The target is a head-tail joining protein from Pseudomonadota, or possibly one domain of it, and the binder is a helical minibinder of 89 residues. Every structure and binding effect described here is computed, not measured.

Target sequence: MTVFDAALLTLFADPNLAEDALWRPGGMGAGQAIRVIRVQPQPVVDIGGAKLVQDGTVFDVPAAVAPAIAERDTIEANGQLYRVQAPPMPTMDGRVYRLDVVAI

Starting binder: MSEVEQVEDLLIKILKAIADDENFDEERIEYLLERAEEIAKKDPKAKEAFEELGTIYRLLLQAKDGIHEVAERVLKKVEAQKKKEEEAQ

Here is the predicted structure of the unmutated complex.
Amino acid sequence: MTVFDAALLTLFADPNLAEDALWRPGGMGAGQAIRVIRVQPQPVVDIGGAKLVQDGTVFDVPAAVAPAIAERDTIEANGQLYRVQAPPMPTMDGRVYRLDVVAI
Amino acid sequence: MSEVEQVEDLLIKILKAIADDENFDEERIEYLLERAEEIAKKDPKAKEAFEELGTIYRLLLQAKDGIHEVAERVLKKVEAQKKKEEEAQ
Repeated sequence: MTVFDAALLTLFADPNLAEDALWRPGGMGAGQAIRVIRVQPQPVVDIGGAKLVQDGTVFDVPAAVAPAIAERDTIEANGQLYRVQAPPMPTMDGRVYRLDVVAI
Repeated sequence: MSEVEQVEDLLIKILKAIADDENFDEERIEYLLERAEEIAKKDPKAKEAFEELGTIYRLLLQAKDGIHEVAERVLKKVEAQKKKEEEAQ
């Protein structure tokens, strides 16, 4: 286990940063409990006052707990159901998936 | 010190800067990230470590008001892991 692994585990275990979620492959079945971190867009203010705002919702999830997560799977978090809209993007050398999701 | 270990040390410095200073100093953090990026250009394993560092930092930013406390908890775990690695050598 590397120092980066230790940091990652601690981030996803944090009660205020990460949240419980339920992953359902294909959107069906009982699902599997996972931890996700909700990634919110940050406003960027250019010279001239313009902002860039990211549309949609992004979740990060550890790949180890959701290795088969795929487009059209669902995530349920805080009472809201989401569908994965695009193939998960691997990051951190494949240890984290970034999920572009939409509320359904 | 290997290039990967240098990136690990930069992670620790970033965590300390966030944990010890409630005023988020983006200039200092940006400088430390730039140093890590320069190291990443020298070595493929350091490049992987830099990408990992970037992901950790981006996730930390999602903590908003709690970033100081999250960084402190992460720092404690990272320092404990670093000490274990040093003792195993």

The site centres on the target's first helix, which exposes hydrophobic V3, F4, A7 and L11. Around it lie the target's D14, N16 and L17, a stretch from I37 to Q40, and a loop carrying M92, D93 and R95. The binder meets this surface with helices 1, 3 and 4. All mutations are in the binder, and each variant is compared with the working design, the best so far, beginning with the starting binder.

## Variant 1

Problem: The mutations are E to L at position 8, R to Y at 58, R to K at 73 and Q to M at 81. On the target, these residues respectively touch V3 and F4, sit near like-charged R98, pair with D14, and hydrogen-bond to M1's backbone. How does the variant rank?

Solution: It ranks lower. Binder Y58 packs on target V39 and R98, and the salt bridge survives, but position 8 leaves target F4. Methionine cannot keep the backbone hydrogen bond, which may contribute.

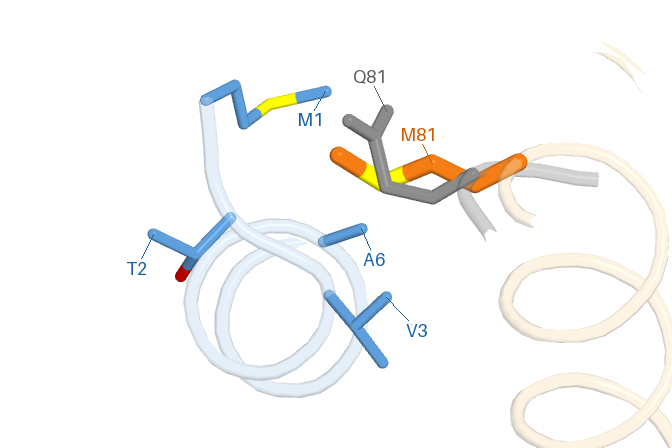
Q to M at 81 beside target M1, T2, V3 and A6, with the old side chain gray, the new one orange and target residues blue. The close-ups each come from a single predicted structure, whose polar contacts are dashed; the discussion ignores those that don't recur across predictions.

## Variant 2

Problem: Binder A49 touches target F4, I56 sits among target F4, A7, L11 and M92, R58 neighbours target R98, and K82 touches target V3. What follows from A to T at position 49, I to F at 56, R to Q at 58 and K to I at 82?

Solution: Predicted affinity falls sharply. Binder Q58 hydrogen-bonds to target R98, but F56 loses target M92 and nearby packing loosens. The ring may fit poorly, though it is not tested alone.

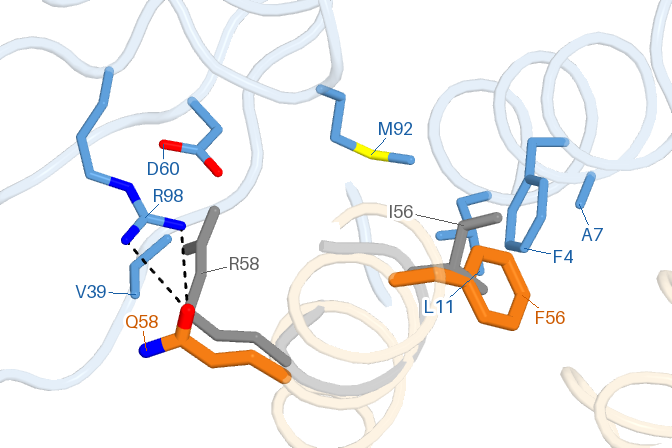
I to F at 56 and R to Q at 58, with target F4, A7, L11, M92 and R98.

## Variant 3

Problem: Consider E to S at position 8, L to D at 53, T to P at 55 and R to K at 73. The old residues touch target V3 and F4, graze F4, pack on M92 and pair with D14, respectively. What is the effect?

Solution: The set is predicted to be severely damaging, and no reliable complex emerges. Proline probably disrupts helix 3, while aspartate puts charge into hydrophobic surroundings.

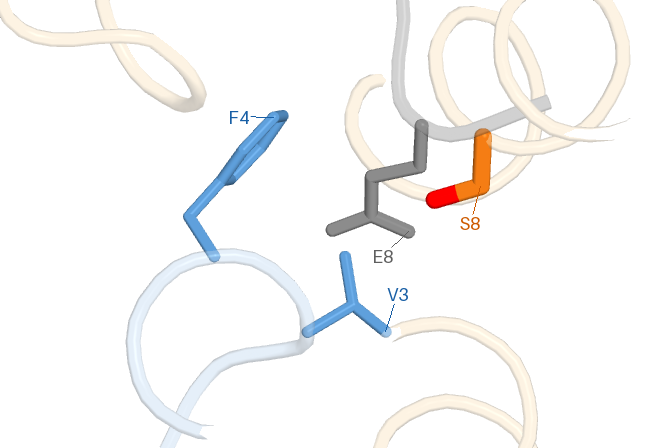
E to S at 8, overlaid on the earlier pose, with target V3 and F4.

## Variant 4

Problem: Binder K77, on helix 4, rests against target T10. What does K to Q at position 77 do?

Solution: Predicted binding is essentially unchanged, and the working design stays. Glutamine keeps the contact, suggesting that the charge matters little.

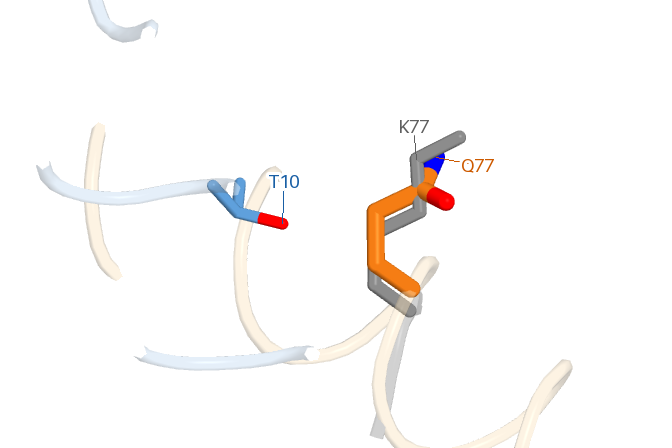
K to Q at 77 beside target T10.

## Variant 5

Problem: Binder E8 touches target V3 and F4, V70 and R73 meet target D14, and E85 skims the target's first residues. How do E to Y at position 8, V to K at 70, R to D at 73 and E to L at 85 fare?

Solution: They rank far lower. Tyrosine keeps the old contacts and binder K70 forms a salt bridge to target D14, but binder D73 now faces that same acid. Repulsion is a plausible contributor.

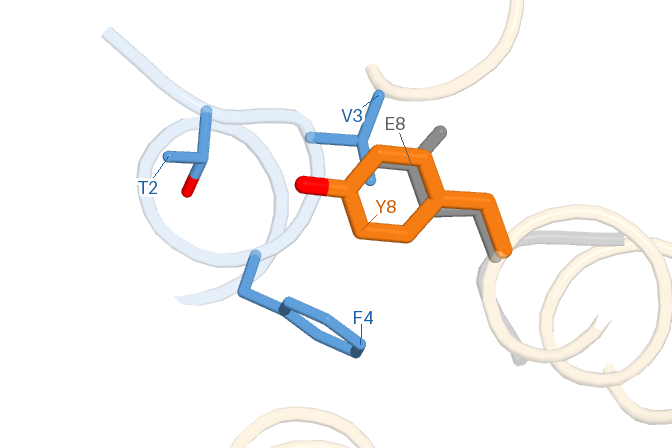
E to Y at 8 with target T2, V3 and F4.

## Variant 6

Problem: Binder G66, on helix 4, has no lasting target contact. What comes of G to H at position 66?

Solution: It is predicted to be tolerated, with no clear gain, and is not kept. Histidine reaches target N16, but this peripheral contact seems to add little.

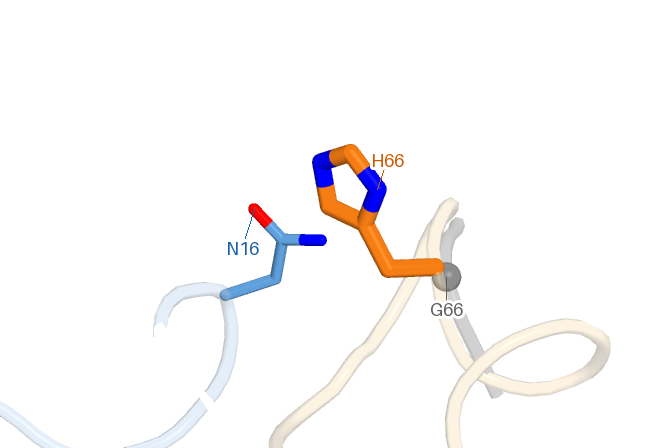
G to H at 66 beside target N16.

## Variant 7

Problem: This variant has L to F at position 11, E to L at 51, Q to S at 62 and G to H at 66. Binder L11 touches target F4, and Q62 touches target I37 and V39 while hydrogen-bonding to Q40's backbone. Positions 51 and 66 make no stable contact. What happens?

Solution: Predicted binding is improved, and all four mutations enter the working design. Binder F11 covers target F4 and A7, S62 keeps the backbone bond, and L51 still has no partner. Binder H66 and E69 meet target N16. Broader hydrophobic packing may explain the gain, but no single mutation can be credited.

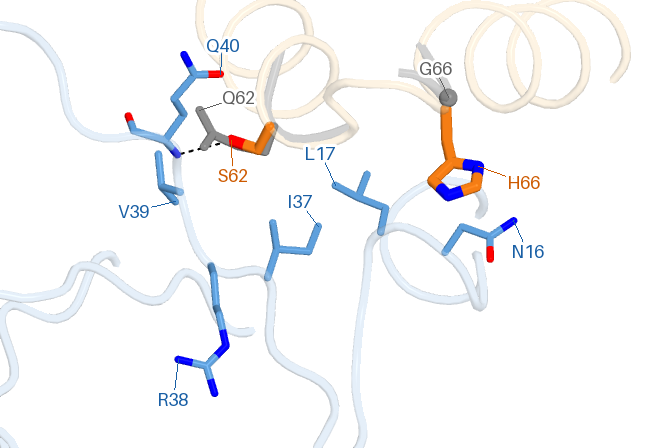
Q to S at 62 and G to H at 66, with target N16, L17 and I37 to Q40.

## Variant 8

Problem: Binder E52 packs on target F4 and M92 and pairs with R95, while A63, H66 and V70 border target L17, N16 and D14, respectively. What about E to N at position 52, A to T at 63, H to V at 66 and V to A at 70?

Solution: The combination is expected to hurt badly. Binder T63 gains packing on target L17, but the salt bridge disappears and A70 scarcely reaches target D14. Those losses may add up.

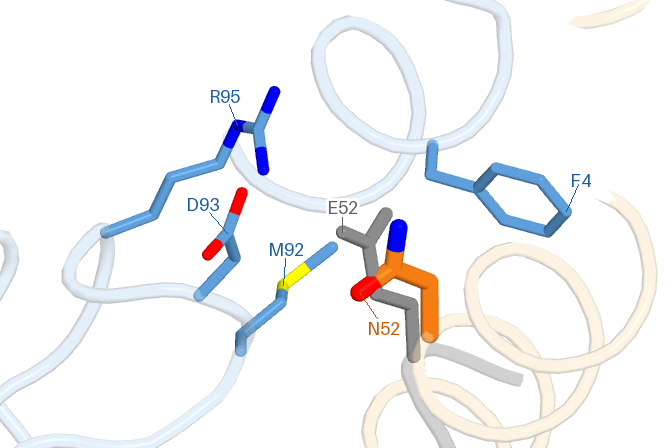
E to N at 52 with target F4, M92, D93 and R95.

## Variant 9

Problem: Binder E69 hydrogen-bonds to target N16. Where does E to L at position 69 rank?

Solution: It ranks about level and is not adopted. Leucine only brushes target N16, but binder R73 takes up a hydrogen bond there, perhaps compensating.

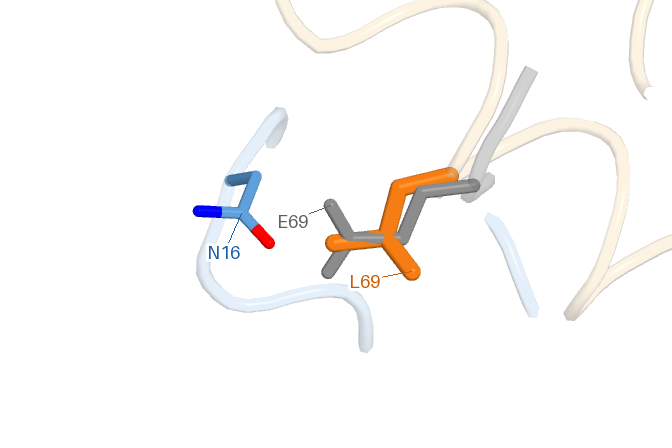
E to L at 69 beside target N16.

## Variant 10

Problem: Take F to R at position 11, L to D at 61, R to N at 73 and V to M at 74. Binder F11 and V74 pack on the target's first helix, L61 grazes target Q40, and R73 pairs with target D14. What is the result?

Solution: Predicted affinity falls steeply, leaving no dependable binding pose. Arginine at a hydrophobic contact and removal of the salt-bridge partner are both plausible causes.

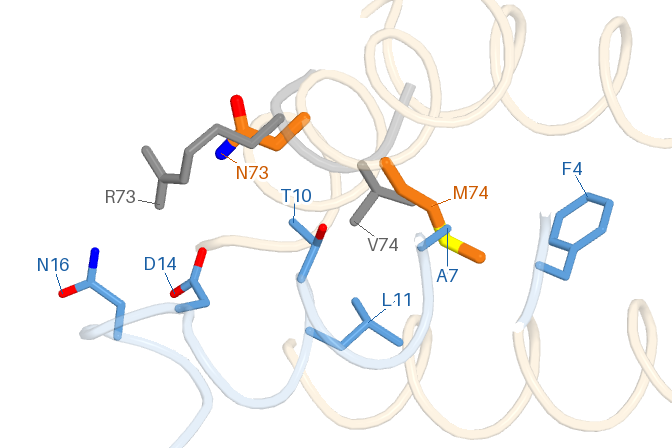
V to M at 74 and R to N at 73, with target A7, T10, L11 and D14.

## Variant 11

Problem: Binder E8 touches target V3 and F4, E52 pairs with target R95, L59 touches target L11, I37 and D60, and K77 touches target T10. How do E to R at position 8, E to I at 52, L to V at 59 and K to R at 77 compare?

Solution: Predicted binding is reduced. Binder R8 leaves target F4, I52 forms no salt bridge, and V59 trades target L11 and D60 for L17. Valine may be too short for this spot.

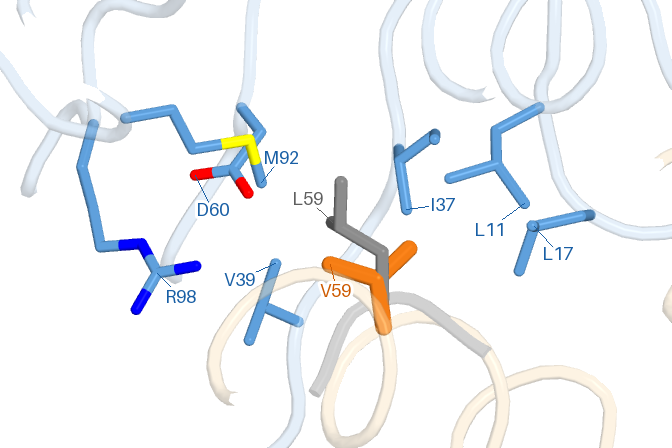
L to V at 59 with target L11, L17, I37 and D60.

## Variant 12

Problem: Binder K77 still lies against target T10. What does K to A at position 77 change?

Solution: Predicted affinity holds steady, and lysine stays. Alanine hardly reaches target A6 or T10, so this contact appears dispensable.

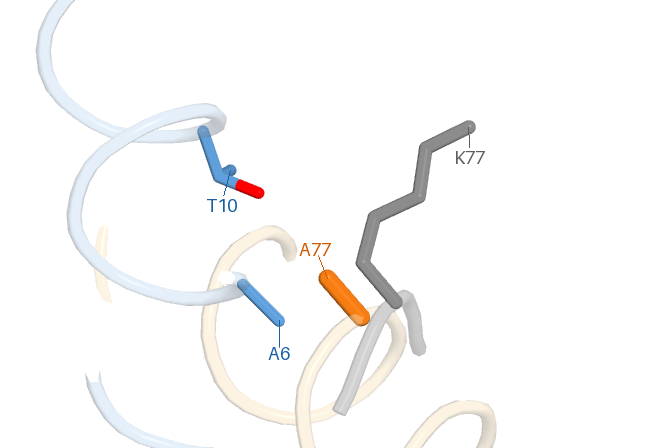
K to A at 77 with target A6 and T10.

## Variant 13

Problem: Binder E52, on helix 3, touches target F4 and M92 and forms a salt bridge with R95. What is expected from E to S at position 52?

Solution: The mutation is predicted to be advantageous and joins the working design. Serine hydrogen-bonds to target D93 and R95, and binder L51 now packs on target M92 and D93. A small, uncharged side chain probably lets this loop settle closer.

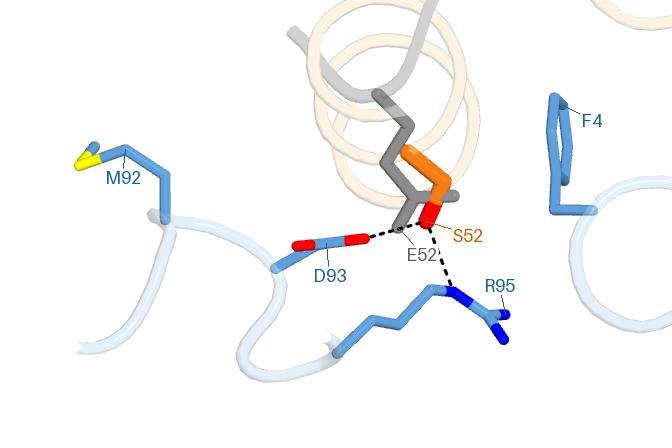
E to S at 52 with target F4, M92, D93 and R95.

## Variant 14

Problem: Binder L51 and S52 meet the target's D93 loop, H66 touches target N16, and K77 touches target T10. What follows from L to E at position 51, S to E at 52, H to G at 66 and K to E at 77?

Solution: The variant ranks lower. The salt bridge to target R95 returns, but positions 51 and 66 lose contact, and binder T55 loses a hydrogen bond to target D93. Undoing the serine probably accounts for part of the drop.

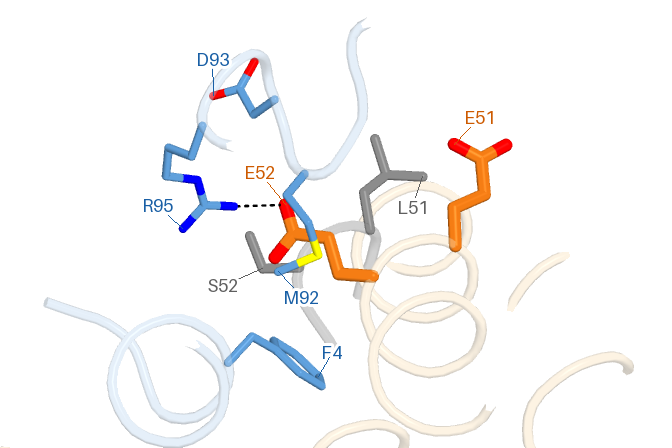
S to E at 52 and L to E at 51, with target F4, M92, D93 and R95.

## Variant 15

Problem: Binder I56, on helix 3, packs on target A7, L8 and L11. How does T, in an I to T mutation at position 56, compare?

Solution: Predicted affinity falls. Threonine only skims the patch, and is probably too small and polar to fill it.

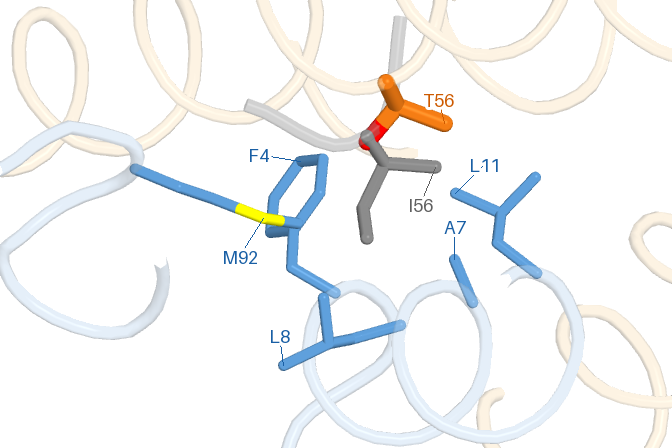
I to T at 56 with target F4, A7, L8, L11 and M92.

## Variant 16

Problem: Binder V74, on helix 4, packs on target A7, T10 and L11. What does V to A at position 74 do?

Solution: Predicted binding is about the same, and valine stays. Alanine makes little contact, but binder V70 now reaches target L11 and L17, possibly making up the difference.

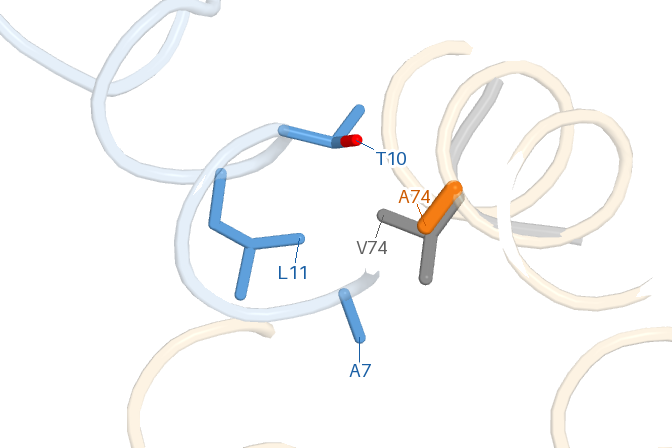
V to A at 74 with target A7, T10 and L11.

## Variant 17

Problem: Binder S52 hydrogen-bonds to target D93 and R95. What is the effect of S to N at position 52?

Solution: It is expected to hurt. Asparagine packs on target F4 and M92 without those bonds, and binder L51 and T55 lose their hold on target D93. Polarity alone seems insufficient, so size probably matters.

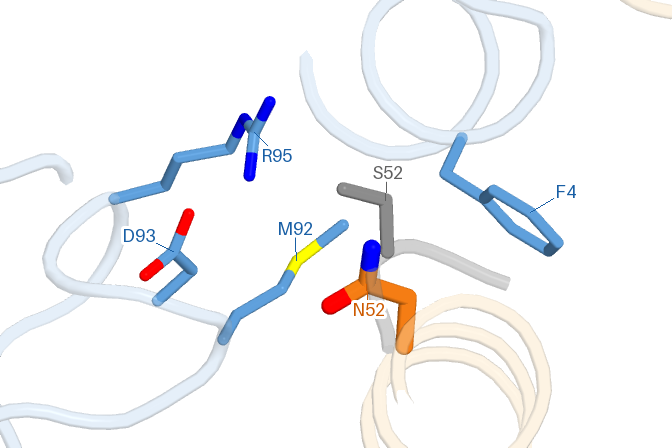
S to N at 52 with target F4, M92, D93 and R95.

## Variant 18

Problem: The mutations are E to Y at position 8, L to H at 51, I to R at 56 and Q to L at 81. Binder E8, I56 and Q81 line the target's first helix, and L51 touches target M92 and D93. How does this set rank?

Solution: It ranks far lower, and no trustworthy pose is predicted. Burying arginine against target A7, L8 and L11 is a likely cause, though the other mutations may contribute.

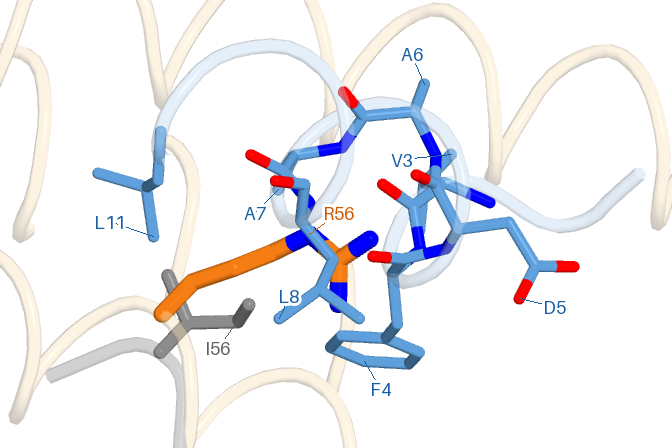
I to R at 56, overlaid on the earlier pose, with target F4, A7, L8 and L11.

## What the target wants

The best design is variant 13, which ranks far higher than the start and has a confidently predicted interface. It carries L to F at position 11, E to L at 51, E to S at 52, Q to S at 62 and G to H at 66.

Final binder: MSEVEQVEDLFIKILKAIADDENFDEERIEYLLERAEEIAKKDPKAKEAFLSLGTIYRLLLSAKDHIHEVAERVLKKVEAQKKKEEEAQ

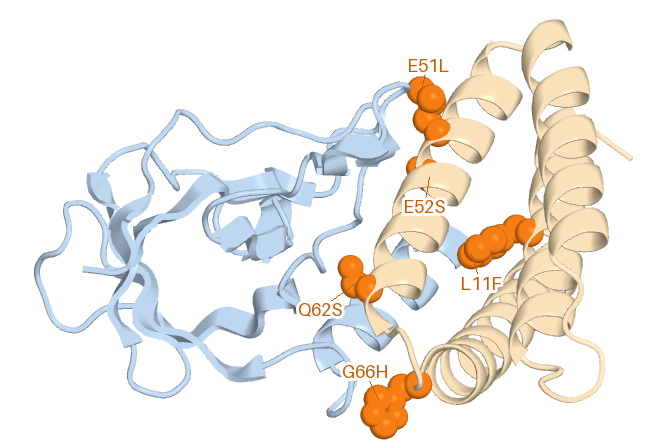
The final complex, with the target pale blue, the binder pale orange and mutated side chains as orange spheres.

The predictions favor hydrophobic cover for the target's first helix, supplied here by binder F11, I56, L59 and L60. At position 56, isoleucine does better than threonine, and variants with phenylalanine or arginine there also rank lower.

At the target's D93 and R95, they favor a small hydrogen-bonding side chain at binder position 52, where serine beats glutamate and asparagine. Binder L51 and T55 support that contact. Binder R73's salt bridge to target D14 and Q81's bond to the backbone of target M1 appear worth keeping, though neither is tested alone.

Binder positions 66, 69, 74 and 77 tolerate the single mutations tried. The predictions argue against charges on the hydrophobic patch, an acid facing target D14, and proline within helix 3, although these warnings come from combined mutations.